Designing a Minibinder Against a Curlin

Our target is a curlin from Roseobacteraceae, or possibly one domain of it. The site is a surface of strands where glycines lie among aromatic and aliphatic side chains, bordered by loops and a helical stretch.

The target sequence: MKKIFATVAVSALLSGAAYAQNISIVDQGGFFNNQTTMQAGANLAMTGQYGLANGAFTGQNGSGNFSGTLQVGGWNGSVTTQAGHLNAAGTSQFGTGHYSNTNQVGVGNGSNTIQVDGVSPH

The starting binder, 66 residues with two helices facing the site: DDDKSKDDEEEEILELKSRIKALKAFIKVLEDYLKSPKATEFDRKAIKKFIKFLKKVLKELEEALQ

Predicted starting complex, target first:
Amino acid sequence: MKKIFATVAVSALLSGAAYAQNISIVDQGGFFNNQTTMQAGANLAMTGQYGLANGAFTGQNGSGNFSGTLQVGGWNGSVTTQAGHLNAAGTSQFGTGHYSNTNQVGVGNGSNTIQVDGVSPH
Amino acid sequence: DDDKSKDDEEEEILELKSRIKALKAFIKVLEDYLKSPKATEFDRKAIKKFIKFLKKVLKELEEALQ
């Protein structure tokens, strides 16, 4: 499978309408990765999944919200929900079997979550 | 023709600046982990690949602000 980017989405940023549209950019590498992005308003979501059976959900309702999700490894789960304006969430999971649930309601909330395996993952 | 268009422009600039700030913060978290001895070779490869997308979007947003 060739890597396919939403080149059109990047061009929309240049048109000056980027902050008035929903934009979702997804890159998946490996096997059986699943993601769902639901956007209402004018929001930016970027999701990267690399490995086996990672799952991500991003829901954005409002404007100016940003969500970035990176999953590397296997069986990692992520749920990010933002309701309001100017909320920012970053989620990074490295290793196996991590779960993150971020919920932001309001204006200008910020979150960054990083989850990693220990020295000897079991 | 009314004051709402000026308020709308200010709101758009604020949202753009907020997206830029959020992207920079997320990239910093990833770049910091890229330097960590805990990052595996697979982790580093994935981070570098995903950072390319993040920085491309960041560049577009910064150009739109100018």

Every structure and outcome here is computed rather than measured, so real binding may differ. Each step mutates the best design so far, which we call the template. Mutated positions always belong to the binder.

Q: Does F to Y at position 26 hurt or help binding?

A: Neither, by prediction. In the first helix, F26 lies against target F66, G68, T69 and G90. Tyrosine keeps most of that seat and adds hydrogen bonds to target S92 and the backbone of L70 and T91. These may only repay the cost of taking a hydroxyl out of water. The template stays.

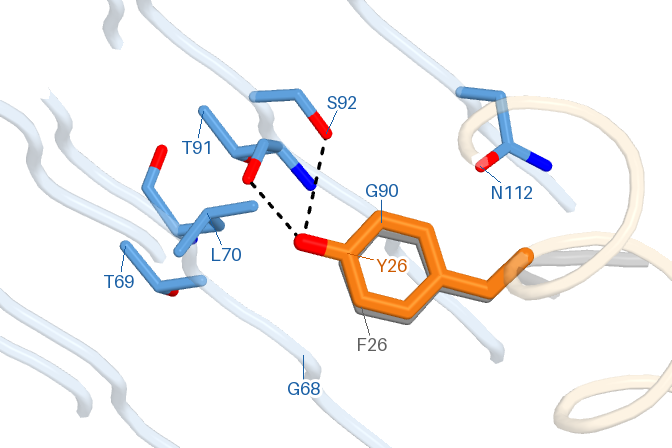
F to Y at position 26, with the old side chain gray, the new one orange and target residues, including G68, L70, T91 and S92, blue. Only one of the repeated predictions is pictured each time, with dashes for its possible hydrogen bonds; the description keeps to bonds found in a majority of the models.

Q: What happens to binding if we go with E to L at position 60?

A: It is predicted to be roughly unchanged. This second-helix residue trades target V10 for S11 while staying against target L14. The added hydrophobicity seems to buy nothing here, and we keep glutamate.

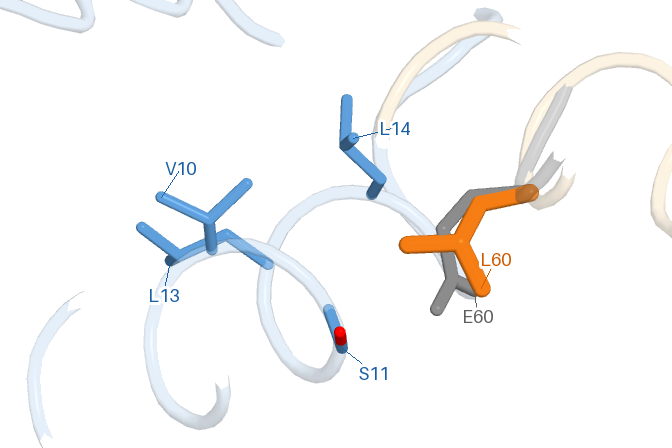
E to L at position 60, near target V10, S11, L13 and L14.

Q: Would L to F at position 16 be a gain or a loss?

A: A predicted loss. The first-helix leucine touches target Y19, and phenylalanine reaches target A18 as well. Elsewhere, though, binder Y33 loses target I114 and binder E60 loses target L14, so the larger ring may shift the whole binder. Leucine stays.

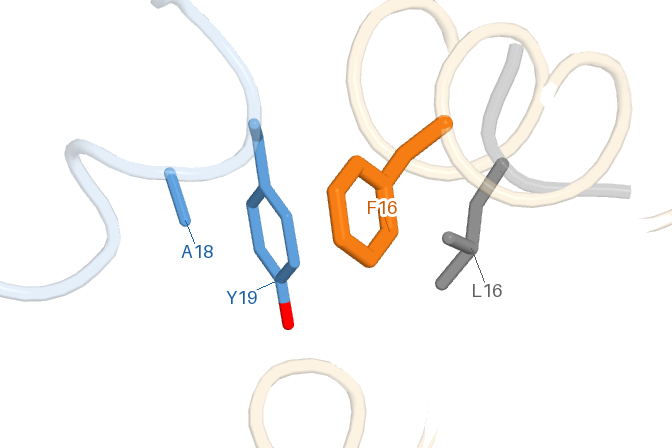
L to F at position 16, beside target A18 and Y19.

Q: Is F to Y at position 50 neutral as far as binding goes?

A: No, it is predicted to be very detrimental. From the second helix, F50 covers target M46, T47, G48 and L70. The mutant cannot be placed reliably, so we can only infer that a hydroxyl fits poorly on this largely nonpolar patch. We keep phenylalanine.

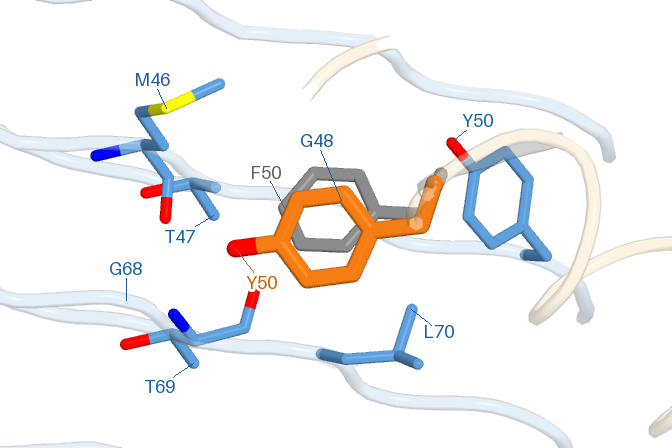
F to Y at position 50, overlaid on the template's pose, with target M46, T47, G48 and L70.

Q: Do S to G at position 18, L to K at position 61 and E to Y at position 63 together hurt or help?

A: They hurt predicted binding badly, and none is kept. Binder S18 grazes target G64 and L86, whereas glycine holds no contact. Binder L61 rests on target L13, whereas lysine just brushes target I23. Position 63 engages nothing either way. Lost hydrophobic packing or a helix loosened by glycine could be responsible, but we cannot separate them.

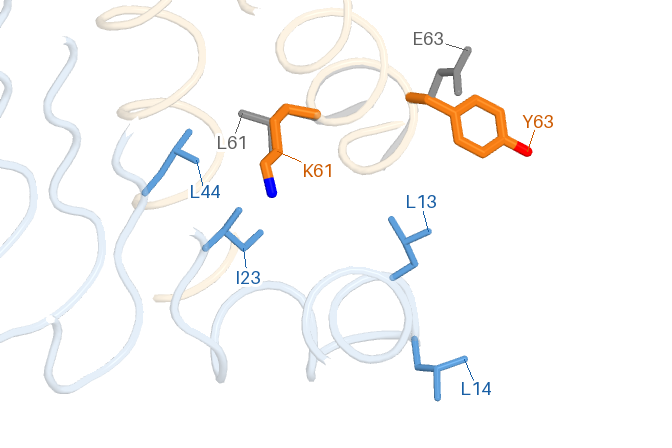
L to K at position 61 and E to Y at position 63, with target L13, L14, I23 and L44.

Q: What happens with F to I at position 53?

A: Predicted binding improves. Both side chains sit against target D27, so the contacts do not explain why. Perhaps the smaller one fits more comfortably between the second helix and that strand. I53 enters the template.

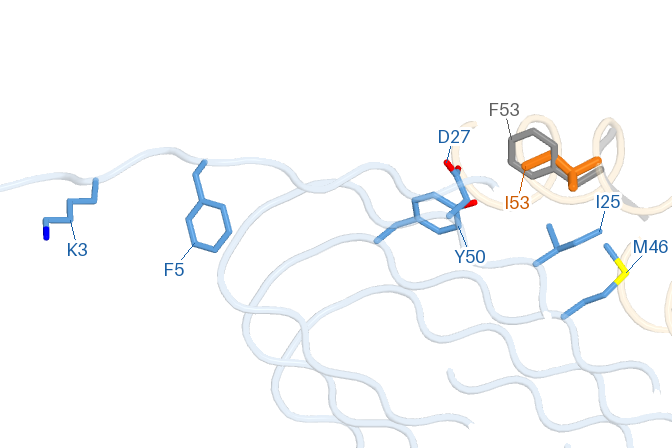
F to I at position 53, near target I25, D27 and M46.

Q: Would K to L at position 4 be a gain or a loss?

A: Neither one, as modelled. This position, early in the first helix, makes no lasting contact with the target as either residue. The template is unchanged.

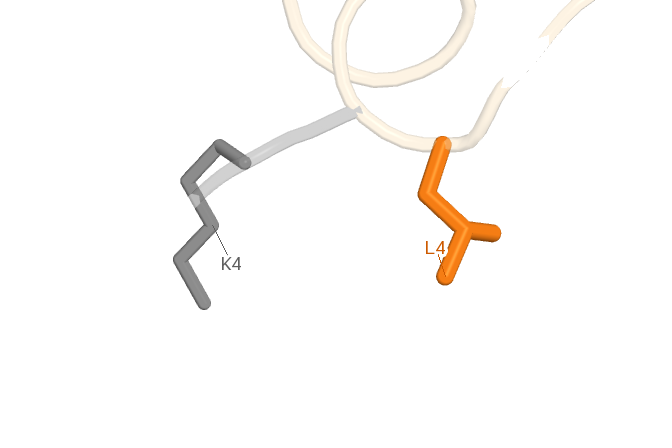
K to L at position 4, with the old binder overlaid on the new pose and no target residue close enough to draw.

Q: Is it neutral to combine E to N at position 15, R to F at position 19 and I to F at position 53?

A: Yes, neutral in the prediction. Binder N15 gives up glutamate's hydrogen bond to target S63 for one to the G64 backbone. Binder F19 loses arginine's bonds to the backbone of target A18 and A42, and lies against N43, L44, G64 and N65. Since position 53 undoes an earlier gain, the other mutations may be compensating. We adopt none of them.

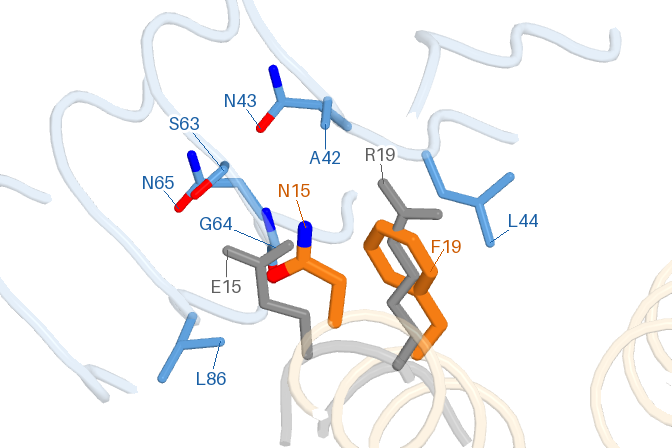
R to F at position 19 and E to N at position 15, with target N43, L44, S63, G64 and N65.

Q: Does D to E at position 43 hurt or help?

A: Neither is expected. In the second helix, aspartate touches target F94, and the longer glutamate also reaches V72. An acidic side chain probably gains little from more nonpolar neighbors, and D43 stays.

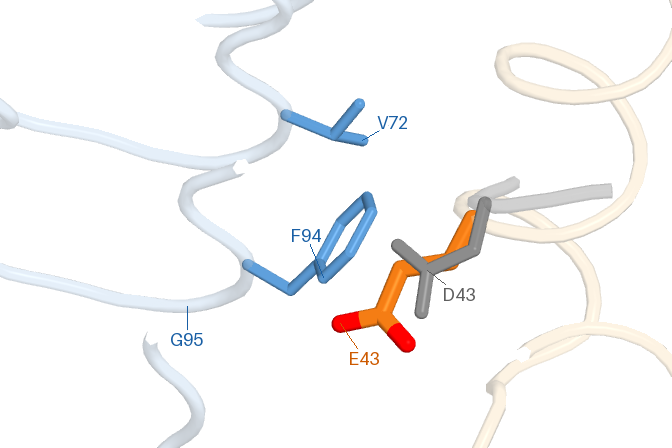
D to E at position 43, near target V72, F94 and G95.

Q: What happens if we choose K to R at position 56?

A: Nothing really; computed binding is about the same. The second-helix lysine has no stable partner, and arginine, with the same charge, only skims target K3, A6, T7 and V10. The template stands.

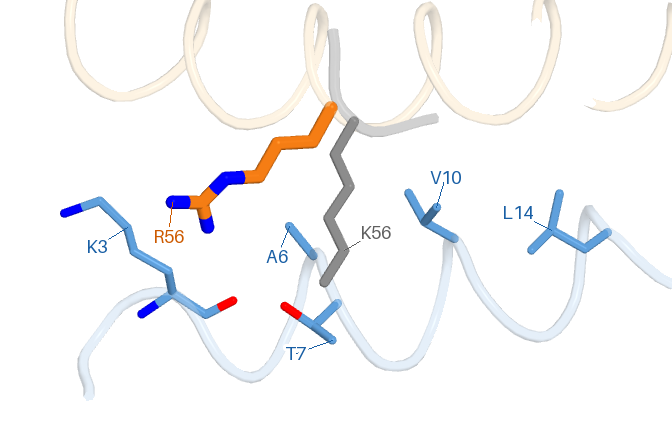
K to R at position 56, with target K3, A6, T7 and V10.

Q: Would E to A at position 12, F to Y at position 50 and V to A at position 57 add up to a gain or a loss?

A: A predicted loss, so we drop them. Binder A12 scarcely reaches target Y19, where glutamate rests in the template, while binder A57 still meets target M46. This time the binder's Y50 finds a seat, hydrogen bonding to the backbone of target M46 and T69. Those bonds do not rescue the combination, and the contacts leave unclear why it suffers less than the earlier step with this tyrosine alone.

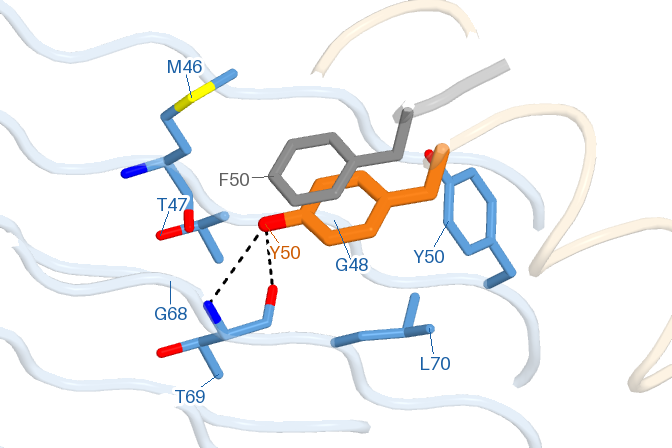
F to Y at position 50, among target M46, G48, T69 and L70.

Q: Is the set of F to V at position 26, K to E at position 38 and D to N at position 43 neutral?

A: No, it is modelled as highly detrimental, with no dependable placement. In the template, F26 spans target G68 and G90, D43 touches target F94, and the loop residue K38 has no regular partner. Valine may be too short to cover those glycines, though this step does not isolate it. All three are discarded.

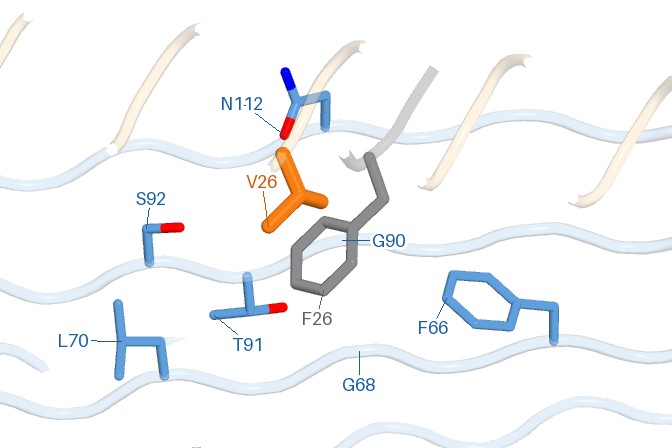
F to V at position 26, with target F66, G68, L70 and G90.

Q: Does A to G at position 46 hurt or help?

A: It hurts greatly in the prediction, leaving the binder's placement uncertain. Alanine's methyl group tucks against target Y50 and V72. Glycine removes that group and tends to destabilize helices, and either effect could matter. We keep alanine.

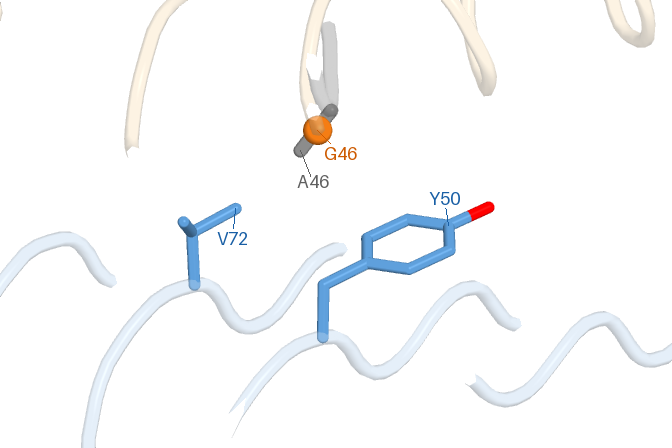
A to G at position 46, beside target Y50 and V72.

Q: What happens with L to I at position 23, K to P at position 38 and K to L at position 49?

A: Predicted binding gets much weaker, and no trustworthy complex emerges. In the template, L23 leans on target F66, and K49 forms a salt bridge with target D27 that leucine cannot make. That is a plausible cause, but so are altered branching at 23 and proline in the loop. The template stays.

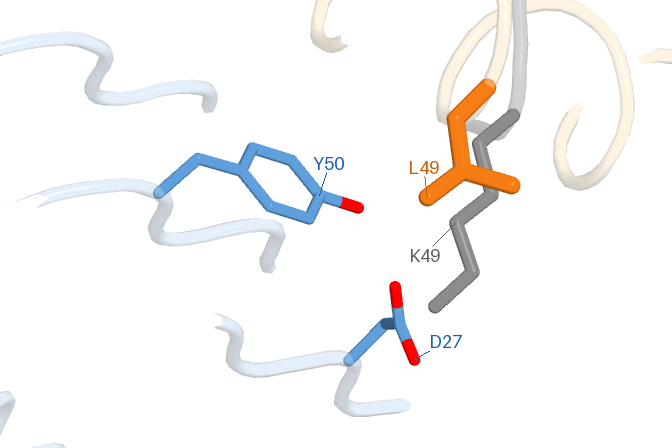
K to L at position 49, near target D27 and Y50.

Q: Would E to R at position 12 be a gain or a loss?

A: Neither one, by computation. Both long side chains lie against target Y19, which suggests that the sign of the charge matters little here. E12 remains.

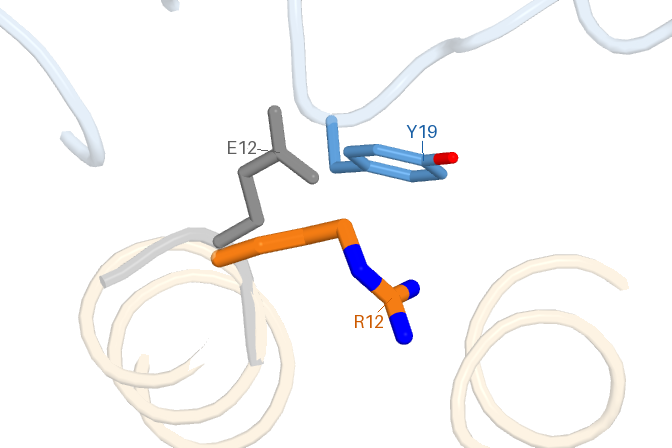
E to R at position 12, beside target Y19.

Q: Are E to I at position 15, R to W at position 19 and K to R at position 56 neutral together?

A: No, they are predicted to be beneficial. Binder I15 loses the hydrogen bond to target S63 and settles against Y19 and G64. Binder W19 gives up arginine's backbone bonds but spreads over target I23, A42, N43, L44 and G64, and hydrogen bonds to the N65 backbone. Binder R56 holds no contact and is neutral when tried alone, so the gain probably comes from packing by the first-helix pair, whose shares we cannot separate. All three enter the template.

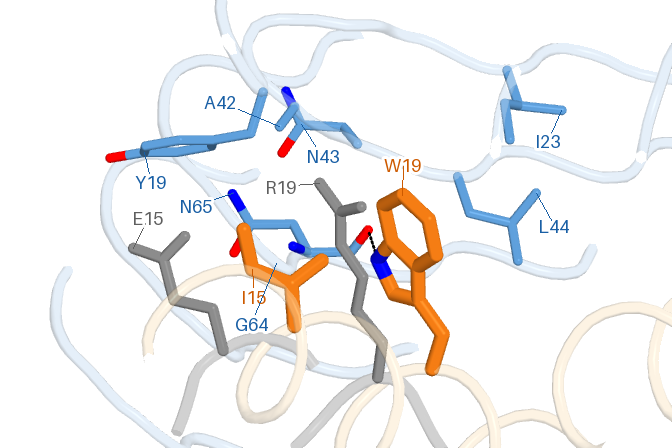
R to W at position 19 and E to I at position 15, with target Y19, I23, L44, G64 and N65.

Q: Do L to F at position 16, F to H at position 26 and I to Y at position 47 hurt or help?

A: They hurt modelled binding severely, and none is kept. Position 16 now lacks a lasting contact as either residue. Binder H26 keeps target F66, G68 and G90 but loses T69, while binder Y47 adds target L70 to F94. These modest shifts hardly explain so large a loss; a more polar ring at 26 or crowding at 47 may contribute.

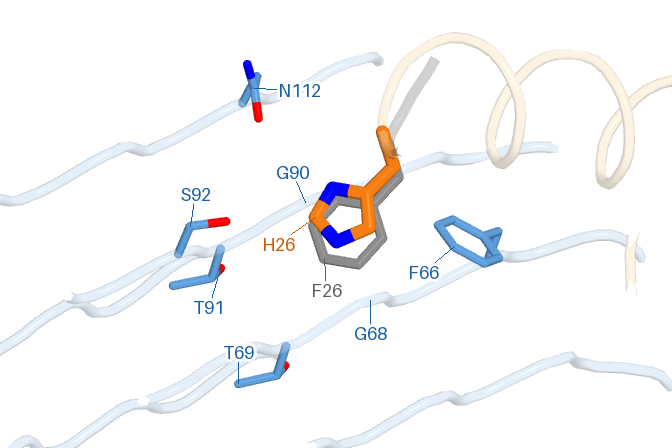
F to H at position 26, with target F66, G68, T69 and G90.

The best design overall carries I15, W19, I53 and R56. It is predicted to bind better than the start, with a confidently modelled interface.

Its sequence: DDDKSKDDEEEEILILKSWIKALKAFIKVLEDYLKSPKATEFDRKAIKKFIKILKRVLKELEEALQ

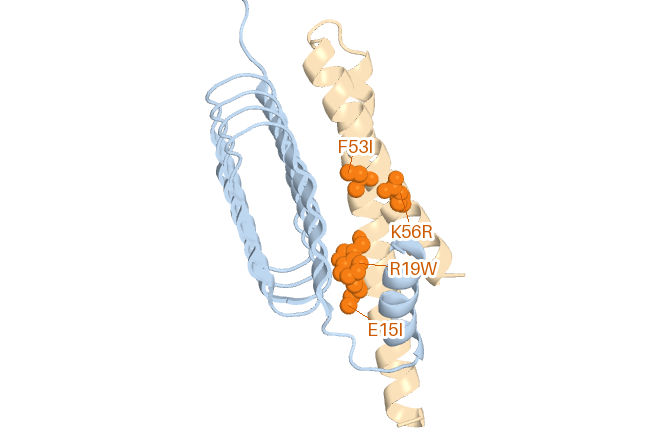
The final complex, with the target pale blue, the binder pale orange and side chains that differ from the start as orange spheres.

So what does this target want? The predictions favor phenylalanines at binder positions 26 and 50, lying where target glycines leave room for a ring. Tyrosine is tolerated at 26, but both designs with it at 50 fare worse. They also favor alanine at 46 against target Y50 and V72, isoleucine over phenylalanine at 53, and isoleucine at 15 paired with tryptophan at 19 near target G64. Binder K49, with its salt bridge to target D27, and the leucines at 23 and 61 look worth keeping, though that evidence comes only from combined mutations.

The substitutions tried singly at binder positions 4, 12, 43, 56 and 60 make little predicted difference. The predictions argue against glycine at 46 and phenylalanine at 16 and, less certainly, against valine or histidine at 26. On this surface they appear to reward well-fitted nonpolar side chains more than added hydrogen bonds.